# Mutational analysis of a nanobody designed against a Pyramidobacter ASCH domain

The target was an ASCH domain-containing protein from Pyramidobacter, possibly a single domain of the full protein. Its site combined an aromatic patch with glutamate-rich helices and loops.

Target sequence: MKALSVRQPYAWFIESGEKEVEYRTWKTDYRGDLLICASTNREPGIVEEFGVEGMKQCPAGVAVCVATLADIQPTEGIWGWILKNPRPVEYFPVKGKLHLFEVDDGLIRFSERRCKTPTELEQEPEFD

Starting nanobody (VHH) sequence: EVQLVESGGGLVQPGGSLRLSCVGSGRGVNSFSFGWYRQAPGQEPEFLARISSKGVTRYADSVKGRFTISRDLAKSTVYLQMDYLKPEDTAVYYCNAANFLLNLSAWGQGTQVTVSS

All structures and outcomes were computed, not measured. Numbering is sequential along each chain and follows no antibody scheme.

In the starting model, the binder's CDR3 loop covered target P9, Y10, F13 and F50 and reached target K19, E22 and Y23. Binder S33, F47, R50 and R58 gathered around the target's acidic E48 and E49. Binder R27 and K64 formed salt bridges with target E76 and E126, respectively. Each round was compared with the baseline, the best design up to that point.

## 1. F100T

F100T replaced a CDR3 phenylalanine that lay against target P9, Y10, F13, E43 and F50. Scored against the baseline, the variant was predicted to bind far worse and was discarded. It could not be placed reliably on the target. Threonine was probably too small and polar to cover this largely hydrophobic patch.

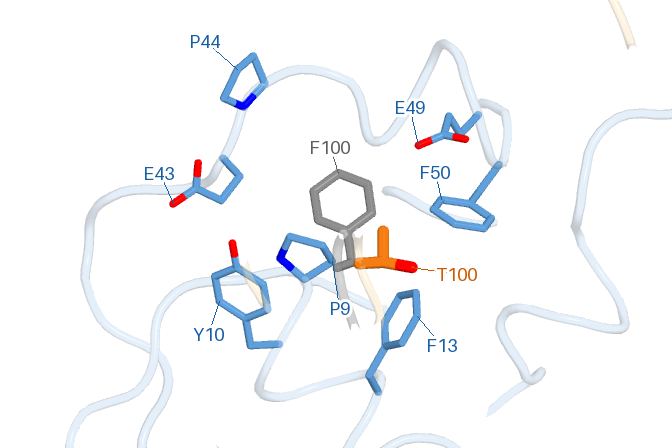
F100T overlaid on the earlier pose, with the old side chain in gray, the new one in orange and target residues, including P9, Y10, F13 and F50, in blue. Each close-up shows one of several predicted models, with close polar atoms joined by dashes; a bond that most other predictions lack is treated as absent in the text.

## 2. S33Y/R58D

S33Y/R58D changed a CDR1 serine hydrogen-bonded to target E49 and a CDR2 arginine that bonded to the target V47 backbone and touched E48. The variant showed a large loss of predicted affinity and was dropped. No dependable pose emerged. Tyrosine may have crowded target E49, or aspartate may have been repelled by E48, but the effects were not separated.

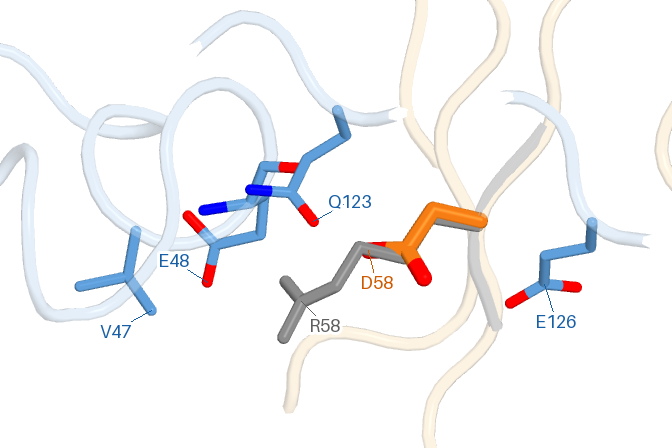
R58D overlaid on the earlier pose, with target V47, E48, Q123 and E126.

## 3. N103L

N103L removed a CDR3 amide that contacted target Y10 and Y23 and hydrogen-bonded to K19, E22 and the Y23 backbone. What it produced was much weaker predicted binding, so the baseline stood. The modelled pose was uncertain. A purely hydrophobic side chain probably suited these charged and polar neighbors poorly.

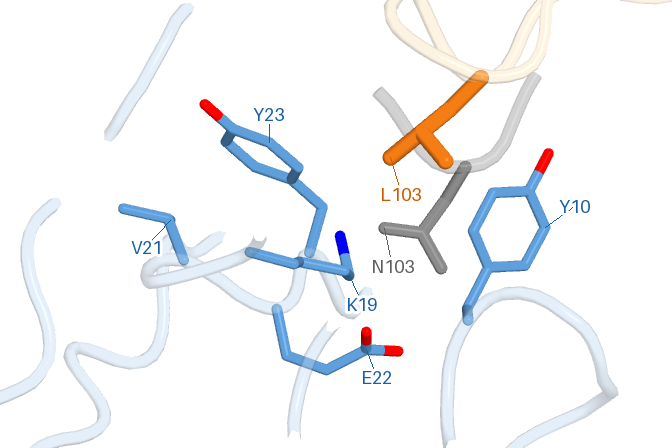
N103L with target Y10, K19, E22 and Y23.

## 4. L104Q

L104Q altered a CDR3 leucine that only grazed target Y10. Its computed binding was judged better, and the variant became the baseline. Glutamine remained just as peripheral, while binder R50 and F100 gained packing against target E49 and binder W107 left target P44. A small resettling of the interface may have helped, since the contacts at position 104 did not explain the gain.

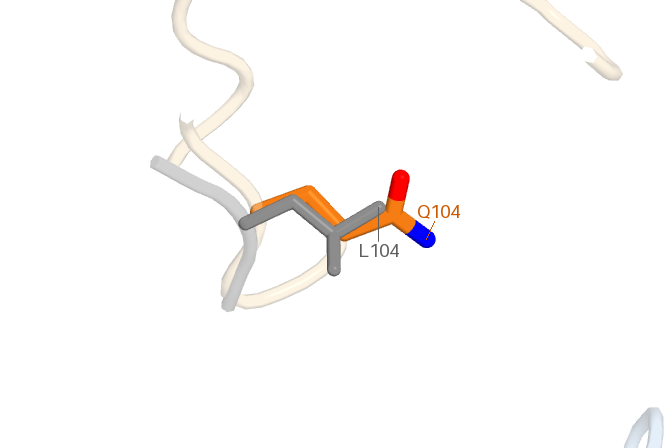
L104Q, with no target residue near enough to be drawn.

## 5. S52T

S52T added a methyl group to a CDR2 serine in marginal contact with target E122. The result was parity in predicted affinity, and the mutation was not kept. Threonine brushed target E49. Binder R58 gained a hydrogen bond to the target E48 backbone, while binder R50 and F100 lost their packing against E49, changes that may have offset each other.

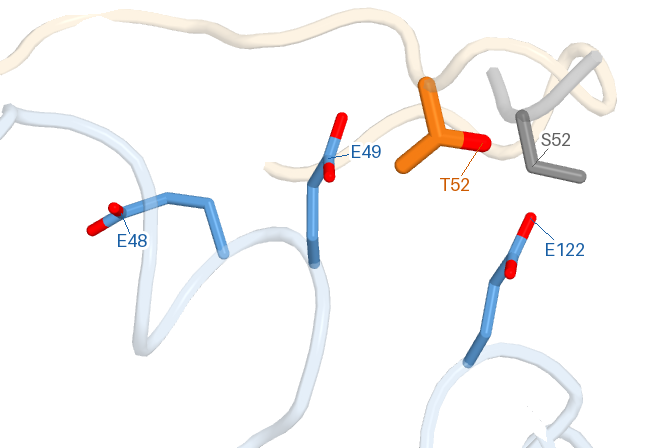
S52T with target E48, E49 and E122.

## 6. A98R/N103Q

A98R/N103Q changed CDR3 at an alanine with no stable target contact and at the asparagine that engaged target Y10, K19, E22 and Y23. The pair produced much tighter predicted binding and joined L104Q in the baseline.

R98 formed a salt bridge with target E43 and a hydrogen bond to the P44 backbone, whereas Q103 kept only the contact with target Y10. Elsewhere, binder Y37 bonded to target E48, binder S52 bonded to the target E122 backbone, and binder K54 met target Q123. Binder R27 left target E76, and binder R50 lost its packing against target E49. A long cationic side chain plausibly suited this acidic surface, although this round could not assign the gain to either mutation.

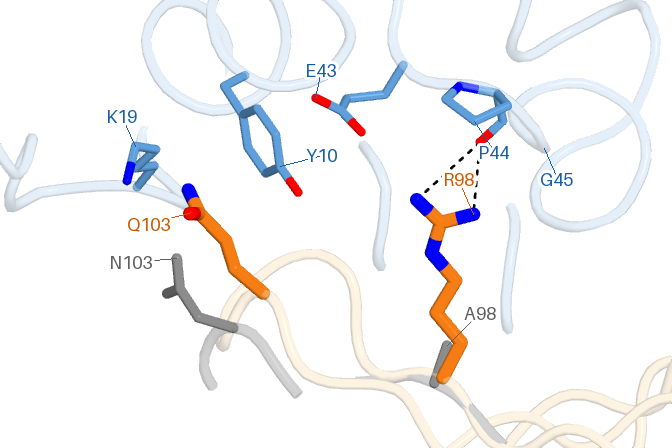
A98R/N103Q with the old binder overlaid on the new pose, beside target Y10, K19, E43, P44 and G45.

## 7. R98H

R98H replaced the arginine that engaged target E43 and P44. Against the baseline, its predicted binding was judged far worse, and arginine was retained. Histidine made no lasting target contact, and binder Y37 lost its hold on target E48. Being shorter and mostly uncharged, histidine probably could not substitute in the salt bridge.

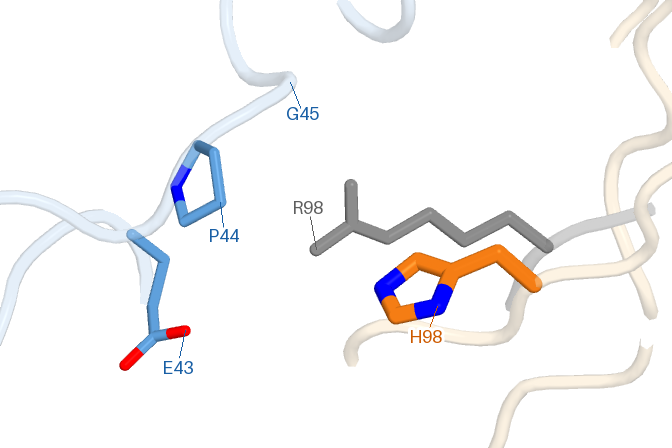
R98H with target E43, P44 and G45.

## 8. S33N

S33N enlarged the CDR1 serine that hydrogen-bonded to target E49. It led to a large loss of predicted affinity and was set aside. Asparagine bonded to both target E49 and E122, but binder S52 lost its contacts with E122 and binder Y37 lost its bond to target E48. The larger side chain may have made its own contacts at the expense of the surrounding fit.

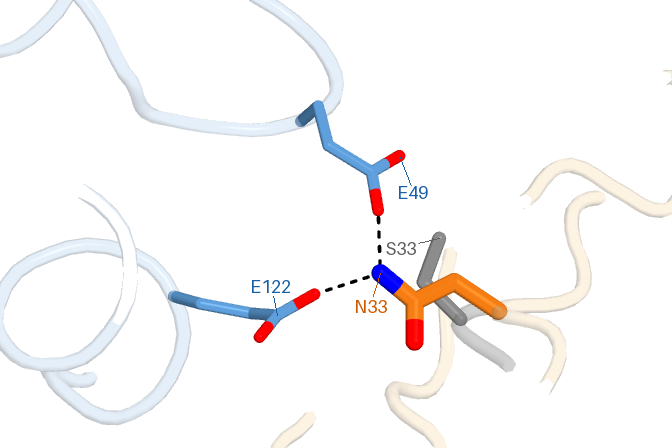
S33N with target E49 and E122.

## 9. R98P

R98P put proline in place of the arginine bonded to target E43 and the P44 backbone. What it produced was far weaker modelled binding, leaving the baseline unchanged. No reliable placement was found. Proline offered neither charge nor a hydrogen-bond donor, and it may also have distorted the base of CDR3.

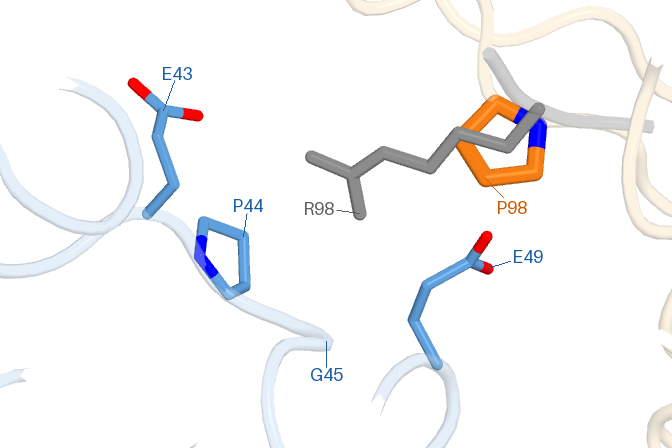
R98P overlaid on the earlier pose, with target E43, P44, G45 and E49.

## 10. S52H/S53N

S52H/S53N changed adjacent CDR2 serines, the first bonded to the target E122 backbone and the second only skimming that residue. The variant's computed binding was judged worse, and it was not adopted. H52 rested against target E122 without the hydrogen bond, and N53 had no persistent contact. Binder R50 and L101 lost packing against target E48 and F13, respectively. Added bulk may have disturbed the fit, although neither mutation was isolated.

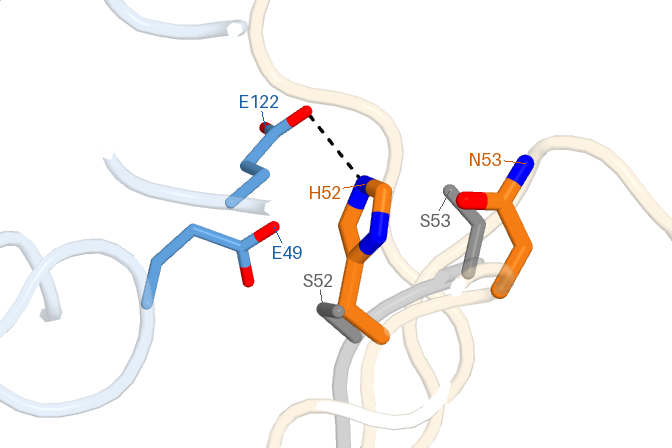
S52H/S53N with target E49 and E122.

## 11. F100M

F100M replaced the ring that, in this baseline, contacted target P9, Y10, F13, G45, E49 and F50. Predicted affinity fell, and phenylalanine was kept. Methionine reached only target P9, F13 and E49, and the hydrogen bond from the binder backbone to target Y10 disappeared. Hydrophobicity alone was apparently insufficient, with the patch favoring a broad, rigid ring.

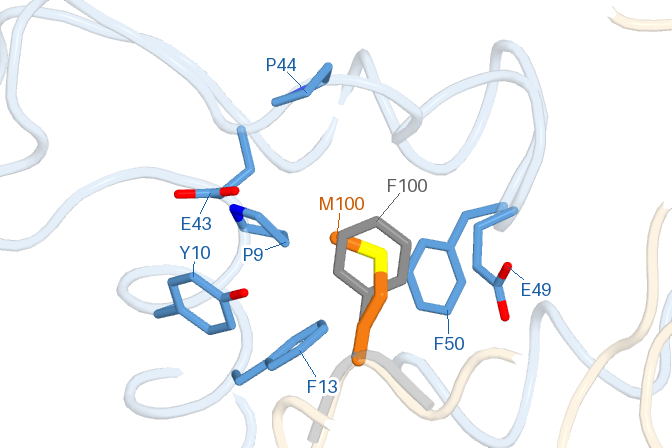
F100M with target residues including P9, Y10, F13, E49 and F50.

## 12. S33N/S52H

S33N/S52H altered the serines bonded to target E49 and the E122 backbone, respectively. The combination produced much weaker predicted binding and was rejected. N33 bonded to target E49 and E122, H52 also bonded to E122, and binder K64 formed a salt bridge with target E126. However, binder Y37 lost its bond to target E48, and binder K54 left target Q123. As with S33N alone, new polar contacts seemed not to compensate for the disturbed fit.

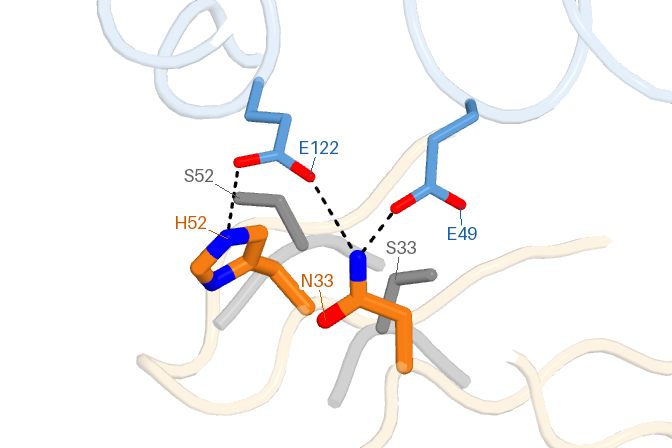
S33N/S52H with target E49 and E122.

## 13. S52Y

S52Y placed a large aromatic group at the serine lying against target E122. Its modelled binding was judged far worse than that of the baseline, which was retained. The pose shifted, bringing Y52 against target G45, E48 and E49. Binder S53 and R58 found new polar contacts with target E49 and E48, but binder S33 and Y37 lost theirs. Tyrosine probably did not fit in the original arrangement.

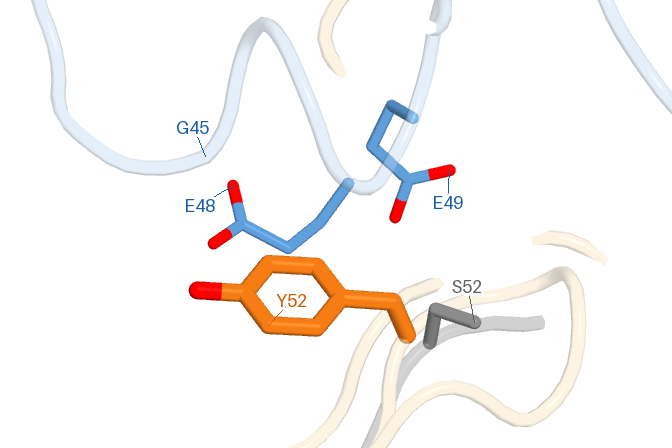
S52Y with the old binder overlaid on the new pose, beside target G45, E48 and E49.

## 14. V56I/F100M

V56I/F100M changed a CDR2 valine lying along target E122 to P125 and the phenylalanine on the aromatic patch. A large loss of predicted affinity followed, and neither mutation was kept. I56 touched only target P125, M100 lacked the contacts with target Y10 and G45, and binder R98 lost its salt bridge to target E43. The loss exceeded that of F100M alone, suggesting that isoleucine added a penalty in this combination.

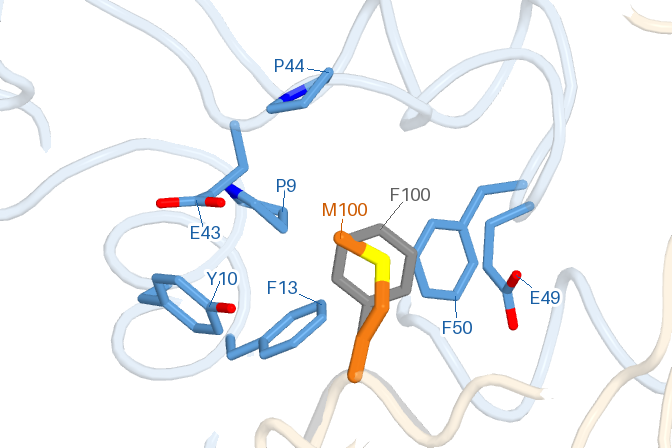
F100M beside target residues including P9, Y10, F13, E43 and F50.

## 15. Y59W

Y59W enlarged a CDR2 aromatic residue that had no sustained target contact. It left predicted binding essentially unaltered and was not carried forward. Tryptophan likewise made no stable contact. Binder R58 gained contact with target E49, while binder S52 and K54 lost theirs with target E122 and Q123, suggesting that those interactions were not indispensable.

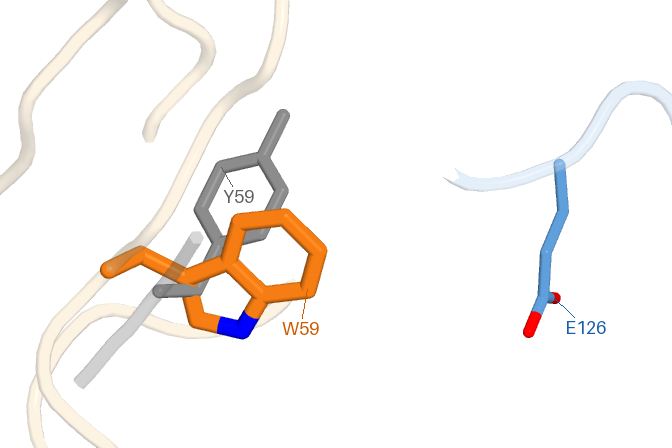
Y59W with target E126.

## 16. S52D/L101F

S52D/L101F changed the serine bonded to target E122 and a CDR3 leucine resting on target F13 and K19. Scored against the baseline, the variant was predicted to bind far worse and was discarded. Its pose was too uncertain to assign contacts. Repulsion between aspartate and the target's glutamates, or crowding by phenylalanine, could have been responsible.

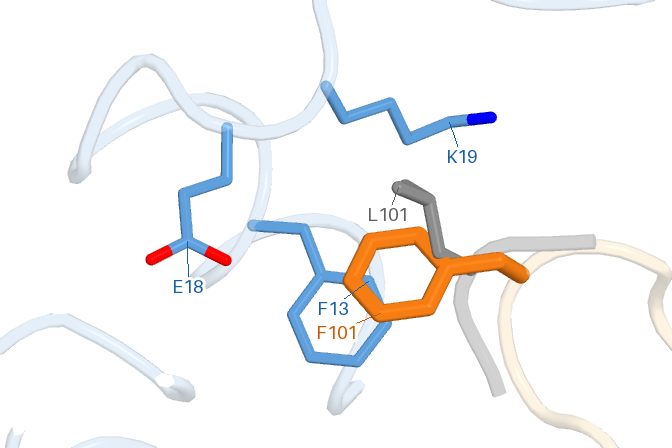
L101F with target F13, E18 and K19.

## 17. S33T/S52R

S33T/S52R replaced the serines that bonded to target E49 and the E122 backbone. The variant showed a large loss of predicted affinity, and the baseline stood. T33 kept the bond to target E49, and R52 bonded to the target E49 and L121 backbones. However, binder Y37 lost contact with target E48, and binder R50 lost its salt bridge to target E49. Extra bulk at either position may have outweighed any benefit of the positive charge.

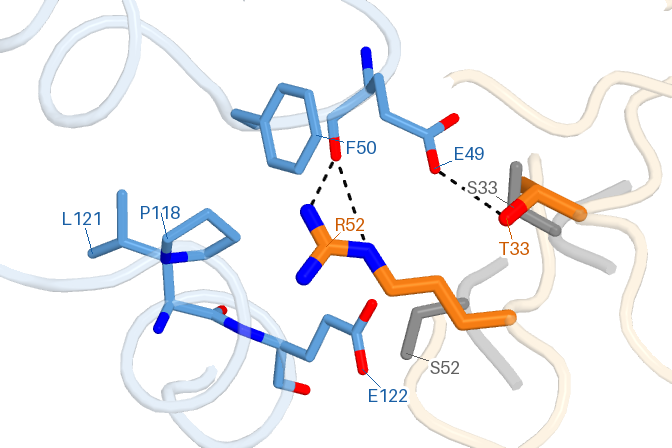
S33T/S52R with target E49, F50, P118, L121 and E122.

## Final design and interface requirements

The best design was A98R/N103Q/L104Q, obtained in round 6. It had a confidently modelled interface and was predicted to bind far better than the starting nanobody.

Final sequence: EVQLVESGGGLVQPGGSLRLSCVGSGRGVNSFSFGWYRQAPGQEPEFLARISSKGVTRYADSVKGRFTISRDLAKSTVYLQMDYLKPEDTAVYYCNARNFLLQQSAWGQGTQVTVSS

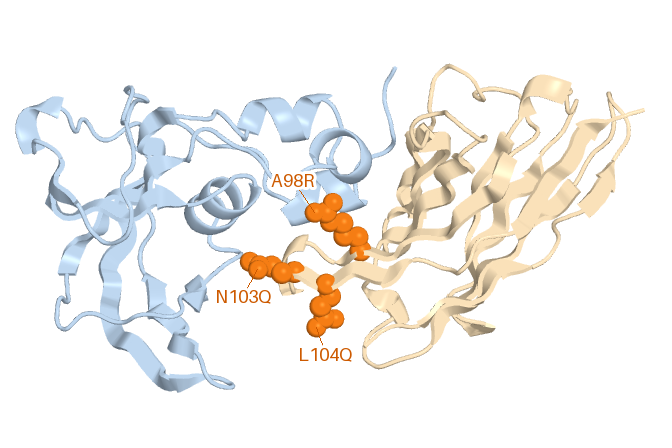
The final complex, with the target in pale blue, the binder in pale orange and the A98R/N103Q/L104Q side chains as orange spheres.

The predictions favored an aromatic anchor flanked by well-placed positive charges. Binder F100 covered the patch formed by target P9, Y10, F13 and F50, with binder L101 alongside, and neither threonine nor methionine could replace it. Position 98 favored arginine, probably for its charge and its reach toward target E43 and P44. Binder S33, Y37, F47 and R50 held target E48 and E49, and loss of the Y37 hydrogen bond repeatedly accompanied large drops in predicted affinity. Compact binder S52 and V56 lay along target E122 to P125. Glutamine was preferred to leucine at binder position 104, and position 103 appeared to suit a polar amide, although N103Q was never tested alone.

The predictions disfavored histidine or proline at binder position 98, leucine at 103 and loss of the ring at 100. They also disfavored every variant that enlarged S33, put a bulky residue at 52 or introduced aspartate into CDR2, although most of these carried a second mutation. Overall, they favored keeping positions 33 and 52 small and preserving the network around target E48 and E49 over adding new hydrogen bonds at its expense.